# Side-chain replacements in a nanobody designed against ChpC

The target is the chemosensory pili system protein ChpC from Pseudomonas.

Target sequence: MSQAPVAGSTAKAISSLLLPLSDRALLLPSVALAELINLCPVEPCPGAPEWYLGDIGWRELRLPLLSFETLSSGVVAAEPAAGARIAVINAIGGRPHLRFFALLVQGIPRPHKLDASLAPAGAPLAALELESAIVEGMVVRIPDLIAVEQRLADIGRI

Starting nanobody, numbered sequentially along the chain: QVQLVETGGGLVQAGGSLRLSCAASGNTFLILIMGWFRQAPGKQRELVAAIRLSGRTNYADSVKGRFTISRDNTKGSVYLQMNSLKPEDTAVYYCAAVAFGYAPSGRVYWGRGTQVTVSS

Modelled complex:
Amino acid sequence: MSQAPVAGSTAKAISSLLLPLSDRALLLPSVALAELINLCPVEPCPGAPEWYLGDIGWRELRLPLLSFETLSSGVVAAEPAAGARIAVINAIGGRPHLRFFALLVQGIPRPHKLDASLAPAGAPLAALELESAIVEGMVVRIPDLIAVEQRLADIGRI
Amino acid sequence: QVQLVETGGGLVQAGGSLRLSCAASGNTFLILIMGWFRQAPGKQRELVAAIRLSGRTNYADSVKGRFTISRDNTKGSVYLQMNSLKPEDTAVYYCAAVAFGYAPSGRVYWGRGTQVTVSS
């Protein structure tokens, strides 16, 4: 018994996370998050773009930490809020030297179950944003994580 | 994994019309963007039309006013109405989709393509 095409896909719930940033919220599939960790020492990378915050240590690995807001919109990276965390993201671009990267988030990601009623917001999109949507009365942004991985590759840090 | 199946291609005389359909199927997903690309022999694949979840559309200049893209979000289907066809529209037409779900956002899924041939 194979799954029927199409009609059933809009009835199923999708496990997702809302990641708070300083000026927006990101909506990601839950499987994109490898781990949420506390702030940790960041090794600066001289000459890197402002959105590249530096390298962090995680599980015997050295990962890039970045500011999505700065990468997307050129805004100055916000100071971490009291509740800030680091979100370690599973890379999917197939690069053997980039299995994970990290985002600075301004609080604990909140789970959300998406369904067929997801309403588009119609808001103008910033760079590296695929779509805007309304979730629980708020405008959220779906990031283009593959494009983020390409930007990391372009600067040679992976 | 998302599978995309195109239908509606074929042979048509110049000035005629065709309607392409593409149905998405597979594991649980939300389709953010659907669209059509085409590739003529010896040329690079080019965007023809795209439609976002919001209904916002984007068209190549060469097809504006002649082609109309639409989608049915409840069926996960996208359609391309092609009117006033010209011999230069001859190409393989590929359905494409950007889906949210098990895989992180940003992945583009492609159909196998359907041949459109416009005779003069």
């Amino acid at each position: 018994m194979s799954q029927a095409p199409v009609a059933g896909s809009t009835a199923k719930a999708i496990s997702s996370l809302l990641l708070p940033l300083s000026d927006r919220a990101l909506l990601l599939p839950s499987v994109a998050l490898a781990e949420l960790i506390n702030l940790c020492p960041v090794e600066p990378c001289p000459g890197a773009p402002e959105w590249y915050l530096g390298d962090i240590g995680w599980r015997e690995l050295r990962l890039p930490l970045l500011s999505f807001e700065t990468l997307s919109s050129g805004v100055v990276a916000a100071e971490p809020a009291a509740g800030a965390r680091i979100a370690v993201i599973n890379a999917i671009g197939g690069r053997p030297h980039l299995r994970f990267f990290a985002l600075l988030v301004q609080g604990i990601p909140r789970p959300h179950k998406l369904d067929a009623s997801l309403a588009p917001a119609g808001a103008p999109l910033a760079a590296l944003e695929l779509e805007s949507a309304i979730v629980e009365g708020m405008v959220v942004r779906i990031p283009d994580l593959i494009a983020v991985e390409q930007r990391l590759a372009d600067i040679g840090r992976i | 994994q998302v599978q995309l199946v195109e239908t509606g291609g074929g042979l048509v005389q110049a000035g005629g019309s065709l309607r392409l359909s593409c149905a998405a199927s597979g594991n649980t997903f939300l389709i953010l963007i659907m669209g059509w690309f085409r590739q003529a022999p010896g040329k690079q694949r080019e965007l023809v039309a795209a439609i976002r979840l919001s209904g916002r559309t984007n068209y190549a200049d060469s097809v504006k006013g002649r082609f109309t893209i639409s989608r049915d979000n409840t069926k996960g289907s996208v359609y391309l109405q092609m009117n006033s066809l010209k011999p230069e529209d001859t190409a393989v037409y590929y359905c494409a989709a950007v889906a949210f779900g098990y895989a992180p956002s940003g992945r583009v899924y492609w159909g196998r393509g359907t041949q459109v041939t416009v005779s003069s």

All structures and binding outcomes here are computational predictions, and none has been measured.

## V108P

Replacing the binder's Val108 in CDR3 with proline is predicted to be advantageous. Neither side chain makes steady contact with ChpC. Elsewhere, the binder's Phe29 gains packing against target Lys12, Ile14 and Asp115, while its Phe100 loses contact with Ile14. Proline restricts the backbone, so it may act indirectly by shaping the loop. This variant becomes the parent sequence.

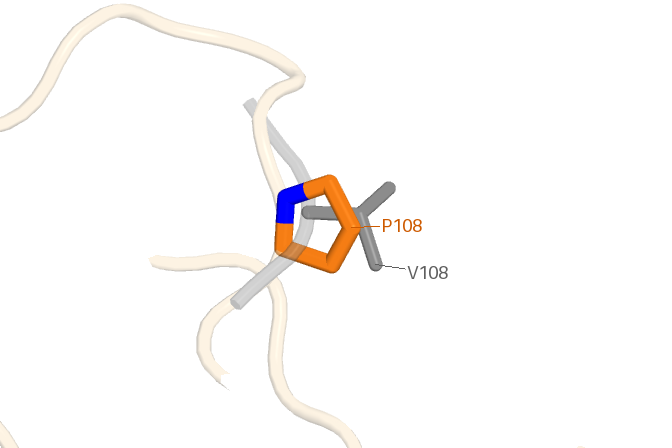
V108P, with no target residue near enough to draw; in the close-ups the old side chain is gray, the new one orange and target residues blue. The close-ups each come from a single predicted structure, whose polar contacts are dashed; the discussion ignores those that don't recur across predictions.

## S105A

The CDR3 replacement S105A is predicted to be tolerated, with essentially no change. The binder's Ser105 forms a hydrogen bond to the backbone of target Pro143, whereas alanine only grazes target Ile92 and Ile146. That bond apparently adds little, perhaps because a hydroxyl bonds about as well to water. The parent sequence stays as it is.

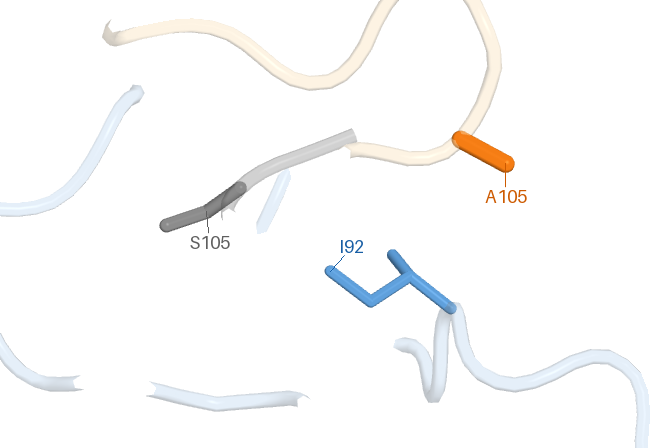
S105A near target Ile92, with the old binder laid onto the new pose.

## L32E

With L32E in CDR1, the nanobody is expected to be a much weaker binder. Its Leu32 packs against target Leu130 and Ile142, and with glutamate there the model finds no reliable binding arrangement. Burying a carboxylate against hydrocarbon side chains strips away its water without supplying a partner, a likely reason for the loss. Leucine stays.

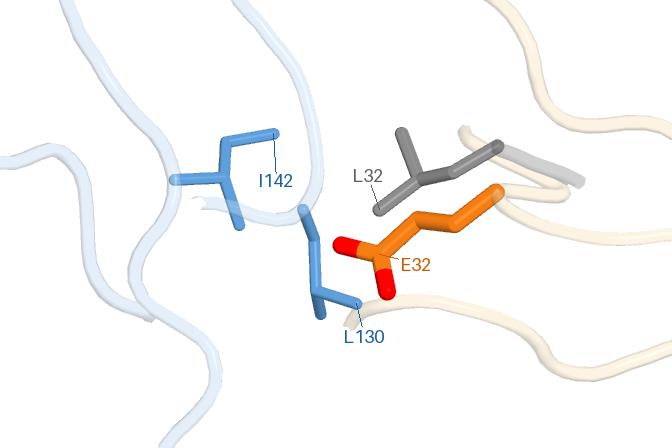
L32E beside target Leu130 and Ile142.

## R52H + V98D + Y102L + R107M

This variant, altered in CDR2 and CDR3, is computed to be strongly unfavorable. In the parent sequence, Arg52 rests against target Leu125 and hydrogen-bonds to the backbone of Leu130. The binder's Tyr102 packs on target Ile14, while its Val98 and Arg107 lightly brush Leu130 and Ile146, respectively.

The variant cannot be placed on ChpC with confidence. Histidine may be too short for the backbone bond, and aspartate brings charge near a leucine, but the effects cannot be separated. None of these replacements is kept.

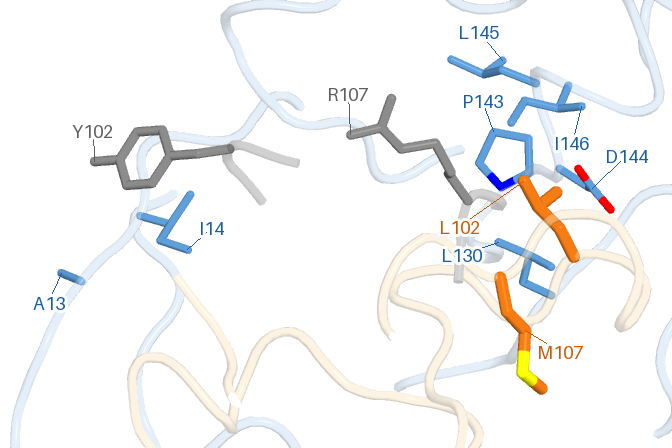
Y102L and R107M, with the variant laid onto the earlier pose, among target residues including Ile14, Leu130 and Ile146.

## F100V

F100V in CDR3 gives a far poorer predicted binder. The binder's Phe100 lies against target Ser16, Leu27, Leu28, Pro29, Leu114 and Ile142. Valine reaches only Leu114 and Ile142, and the binder's Phe29 also loses target Ile14. Since valine is nonpolar too, the result suggests that this site needs a side chain large enough to fill it. Phenylalanine is retained.

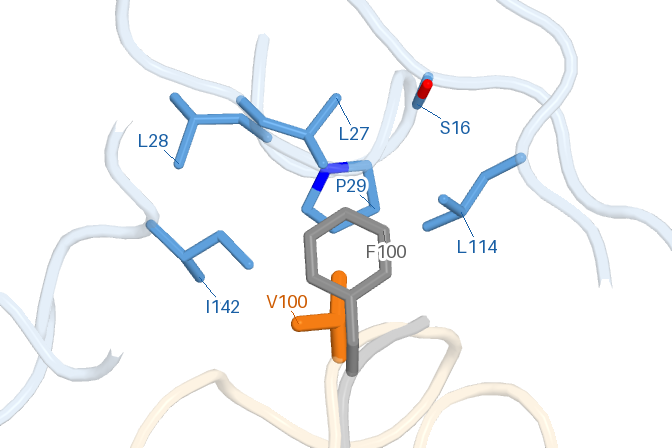
F100V among target Ser16, Leu27, Leu28, Pro29, Leu114 and Ile142.

## L30I + A103W + S105A + G106I

Together, these replacements are computed to be favorable. In CDR1, the binder's Leu30 packs on target Ile14, and isoleucine extends that contact to Leu114, Asp115 and Leu118. In CDR3, Trp103 reaches target Asn90 and Ile92, where alanine had no steady partner. Ala105 trades the serine's hydrogen bond for packing on target Pro29 and Ala32, and Ile106 settles against Pro29, where glycine only skimmed the surface. The binder's Phe100 regains target Ile14, while Phe29 loses its contacts.

Broader nonpolar coverage plausibly explains the gain, though no single replacement can take the credit, and S105A alone was neutral. All four enter the parent sequence.

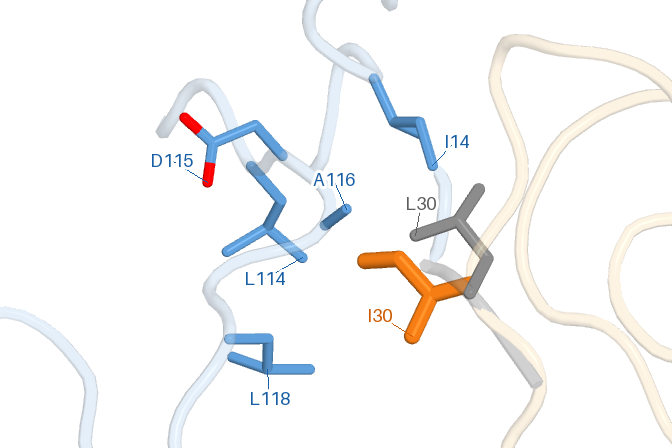
L30I near target Ile14, Leu114, Asp115, Ala116 and Leu118.

## F100Q

By the model, the F100Q variant is far less likely to bind. The binder's Phe100 fills a largely hydrophobic site that includes target Ile14, Leu27, Pro29, Leu114 and Ile142, and glutamine yields no dependable complex. Its polar amide and flexible chain are probably poor substitutes for a broad nonpolar ring. The parent sequence is unchanged.

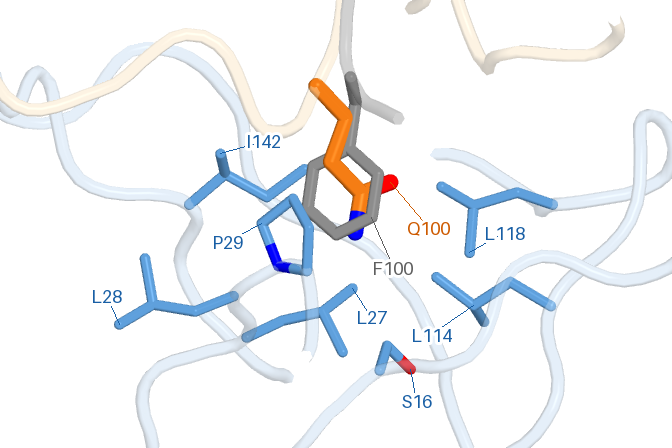
F100Q, with the variant laid onto the earlier pose, near target residues including Leu27, Pro29, Leu114 and Ile142.

## N27I

The CDR1 replacement N27I is predicted to be damaging. The binder's Asn27 has no steady contact with ChpC, and isoleucine makes only a glancing one with target Thr10. The contacts do not explain the decline, although a β-branched residue might suit this loop less well. Asparagine stays.

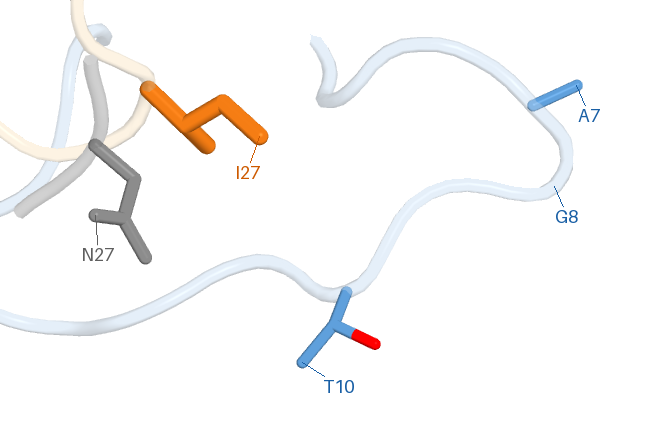
N27I near target Ala7, Gly8 and Thr10.

## L32W + L53Y + P104W + I106F

Introducing aromatic residues across all three CDRs makes a much poorer predicted binder. In the parent sequence, Leu32 packs on target Leu130 and Ile142, and Leu53 lies on target Pro120 with a backbone hydrogen bond to Glu131. The binder's Pro104 and Ile106 meet target Ile92 and Pro29, respectively.

No credible arrangement emerges for the variant. The larger rings may crowd surfaces that already fit, and removing proline may loosen CDR3, but the responsible replacement is unknown. The set is dropped.

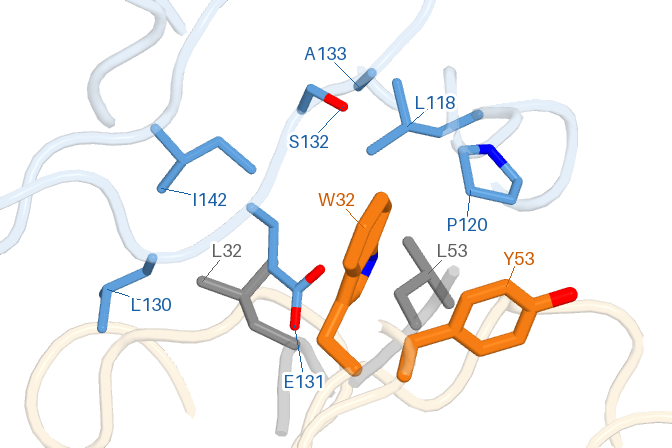
L32W and L53Y near target residues including Pro120, Leu130, Glu131 and Ile142.

## F100H

F100H is computed to be highly unfavorable. The binder's Phe100 contacts, running from target Ile14 through Leu27 and Pro29 to Ile142, give way to an uncertain complex. Histidine keeps an aromatic ring, but a smaller and more polar one. Read alongside valine and glutamine, it suggests that the site needs both bulk and hydrophobicity. Phe100 remains.

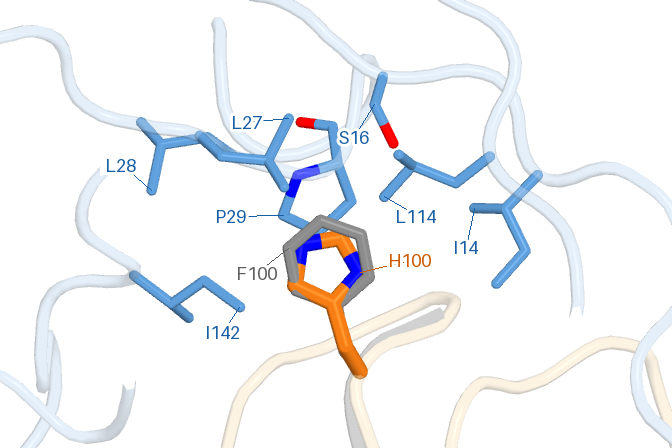
F100H among target residues including Ile14, Leu27, Pro29, Leu114 and Ile142.

## L32F + W103R + A105S + I106G

This combination is expected to be a far weaker binder. At binder position 32, phenylalanine keeps target Ile142 but loses Leu130. Arg103 finds no steady partner in place of tryptophan's packing on target Asn90 and Ile92. Ser105 and Gly106 give up the contacts with target Pro29 and Ala32, merely brushing Ile92 and Ile146, and the nanobody shifts on the target. Lost nonpolar packing is a plausible cause, though it cannot be assigned to one position. The parent sequence stands.

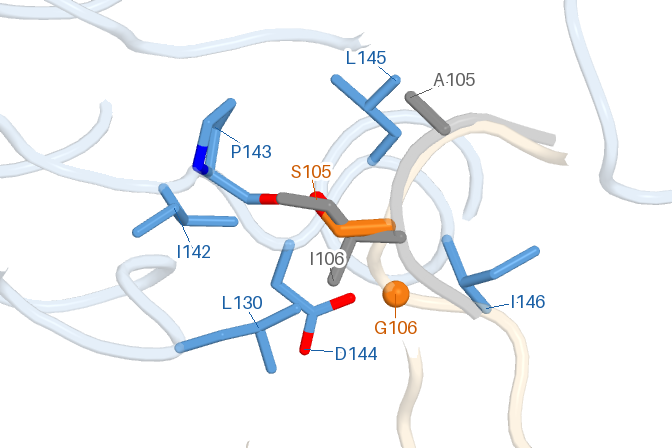
I106G and A105S, with the old binder laid onto the new pose, near target Leu130 and the stretch from Ile142 to Ile146.

## L32V + R52E

Pairing L32V with R52E is predicted to be severely damaging. The binder's Val32 touches target Glu131 instead of Leu130 and Ile142. Its Glu52 loses arginine's hydrogen bond to the Leu130 backbone and puts a negative charge close to Glu131.

New contacts do appear: binder Ile33 packs on target Leu130, and binder Arg56 bonds to the backbone of target Gly122 and Ala123. They evidently do not compensate, and either charge repulsion or poorer packing could be responsible. Neither replacement is kept.

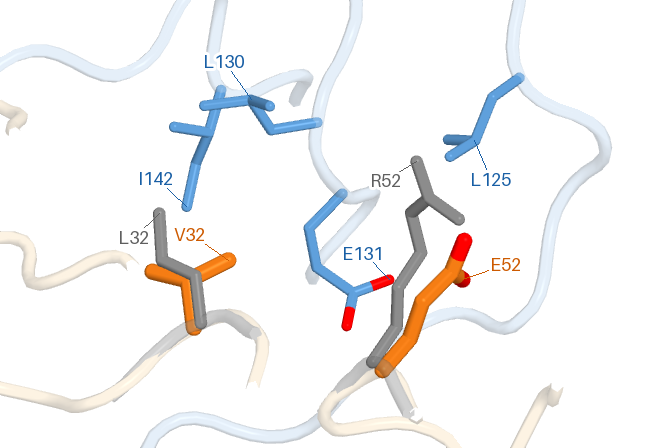
L32V and R52E near target Leu125, Leu130, Glu131 and Ile142.

## R107A

R107A in CDR3 yields a better predicted binder. The binder's Arg107 only grazes target Ile146, and alanine has no steady contact, while binder Leu53 gains packing on target Leu118. The local contacts offer little explanation, but shedding a long, charged side chain with no good partner may help the interface settle. Ala107 joins the parent sequence.

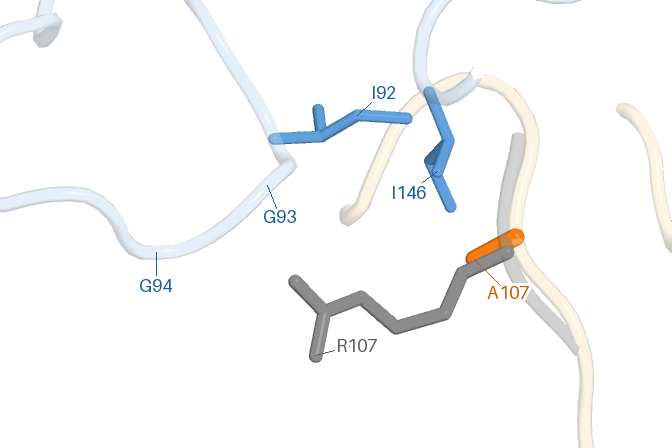
R107A near target Ile92, Gly93, Gly94 and Ile146.

## T28D + W103L

The model rates T28D + W103L as less likely to bind. In CDR1, the binder's Thr28 packs on target Lys12 and Ile14, whereas aspartate scarcely reaches them, despite a charge that could complement the lysine. Leu103 meets target Val31 instead of Asn90 and Ile92, and binder Leu53 loses its packing on target Glu131. Either replacement could account for the decline, and both are set aside.

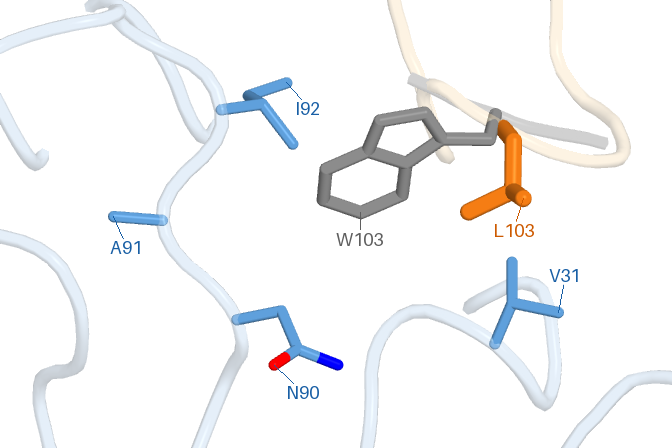
W103L near target Val31, Asn90, Ala91 and Ile92.

## F100S + Y102W

This CDR3 pair is expected to be a much weaker binder. In the parent sequence, Phe100 occupies its hydrophobic site and Tyr102 lightly touches target Val31; the variant has no trustworthy placement. Small, polar serine is the likelier cause, given the other results at position 100, so little can be concluded about Trp102. The pair is not carried forward.

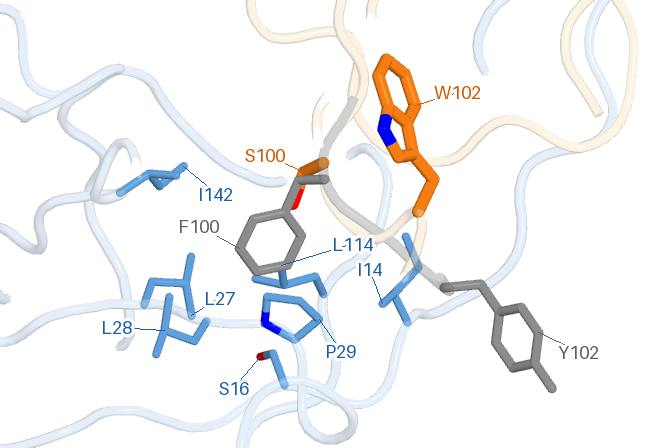
F100S and Y102W near target residues including Ile14, Leu27, Pro29, Leu114 and Ile142.

## L53W + V98I

With L53W and V98I, the nanobody is expected to be a stronger binder. In CDR2, Trp53 preserves leucine's packing on target Leu118, Pro120 and Glu131 and the backbone hydrogen bond to Glu131, and it also reaches Ala119 and Ala133. In CDR3, Ile98 packs against target Leu130, which valine only brushed.

The binder's Ser54 gains a hydrogen bond to target Glu131, while its Thr28 loses Lys12 and its Ile30 loses Leu114 and Asp115. Both larger side chains seem to fill available space, though their contributions are not separated. Both are kept.

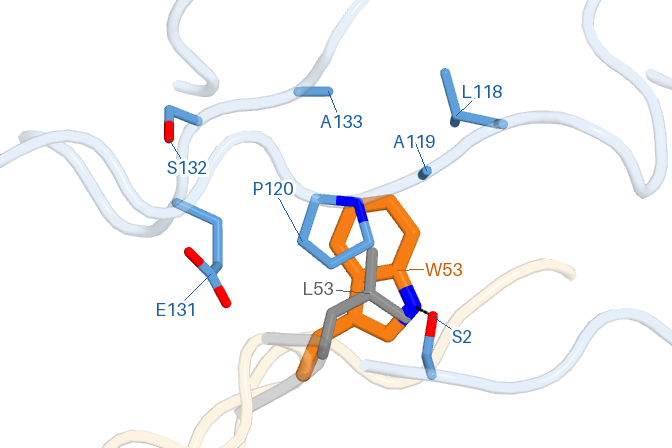
L53W near target residues including Leu118, Ala119, Pro120, Glu131 and Ala133.

## The resulting design

The best design overall carries L30I + L53W + V98I + A103W + S105A + G106I + R107A + V108P. It is a far better predicted binder than the starting nanobody, and its interface is modelled with confidence.

Final sequence: QVQLVETGGGLVQAGGSLRLSCAASGNTFIILIMGWFRQAPGKQRELVAAIRWSGRTNYADSVKGRFTISRDNTKGSVYLQMNSLKPEDTAVYYCAAIAFGYWPAIAPYWGRGTQVTVSS

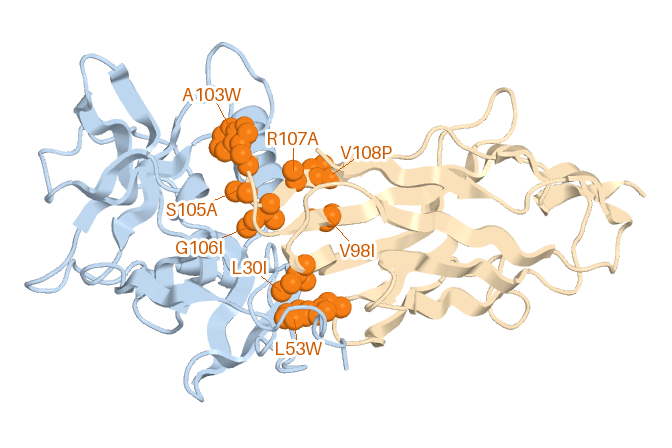
The whole final complex, with ChpC pale blue, the nanobody pale orange and side chains that differ from the start as orange spheres.

## What ChpC wants from a binder

The predictions favor a mostly hydrophobic interface anchored by the binder's Phe100, which sits among target Ile14, Leu27, Leu28, Pro29, Leu114 and Ile142. Every smaller or more polar side chain tried there is computed to be very unfavorable. Binder position 32 appears to suit leucine, against target Leu130 and Ile142. Glutamate alone is predicted to be very damaging, while valine, phenylalanine and tryptophan appear only in unfavorable combinations.

Around this core, the predictions favor added nonpolar surface, though the evidence comes from grouped replacements. The binder's Trp53 covers the target from Leu118 to Pro120, Ile30 meets Leu118, and Ile98 meets Leu130. Its Trp103 lies on target Val31, Asn90 and Ile92, and Ala105 and Ile106 flank Pro29. At binder positions 107 and 108, alanine and proline are each favored, possibly through indirect effects.

The modelled hydrogen bonds cluster in CDR2, where Arg52 bonds to the backbone of target Leu130, and the Trp53 backbone and Ser54 bond to Glu131. The predictions favor preserving these, keeping acidic side chains away from target Leu130, Glu131 and Ile142, and adding bulk only where there is room for it.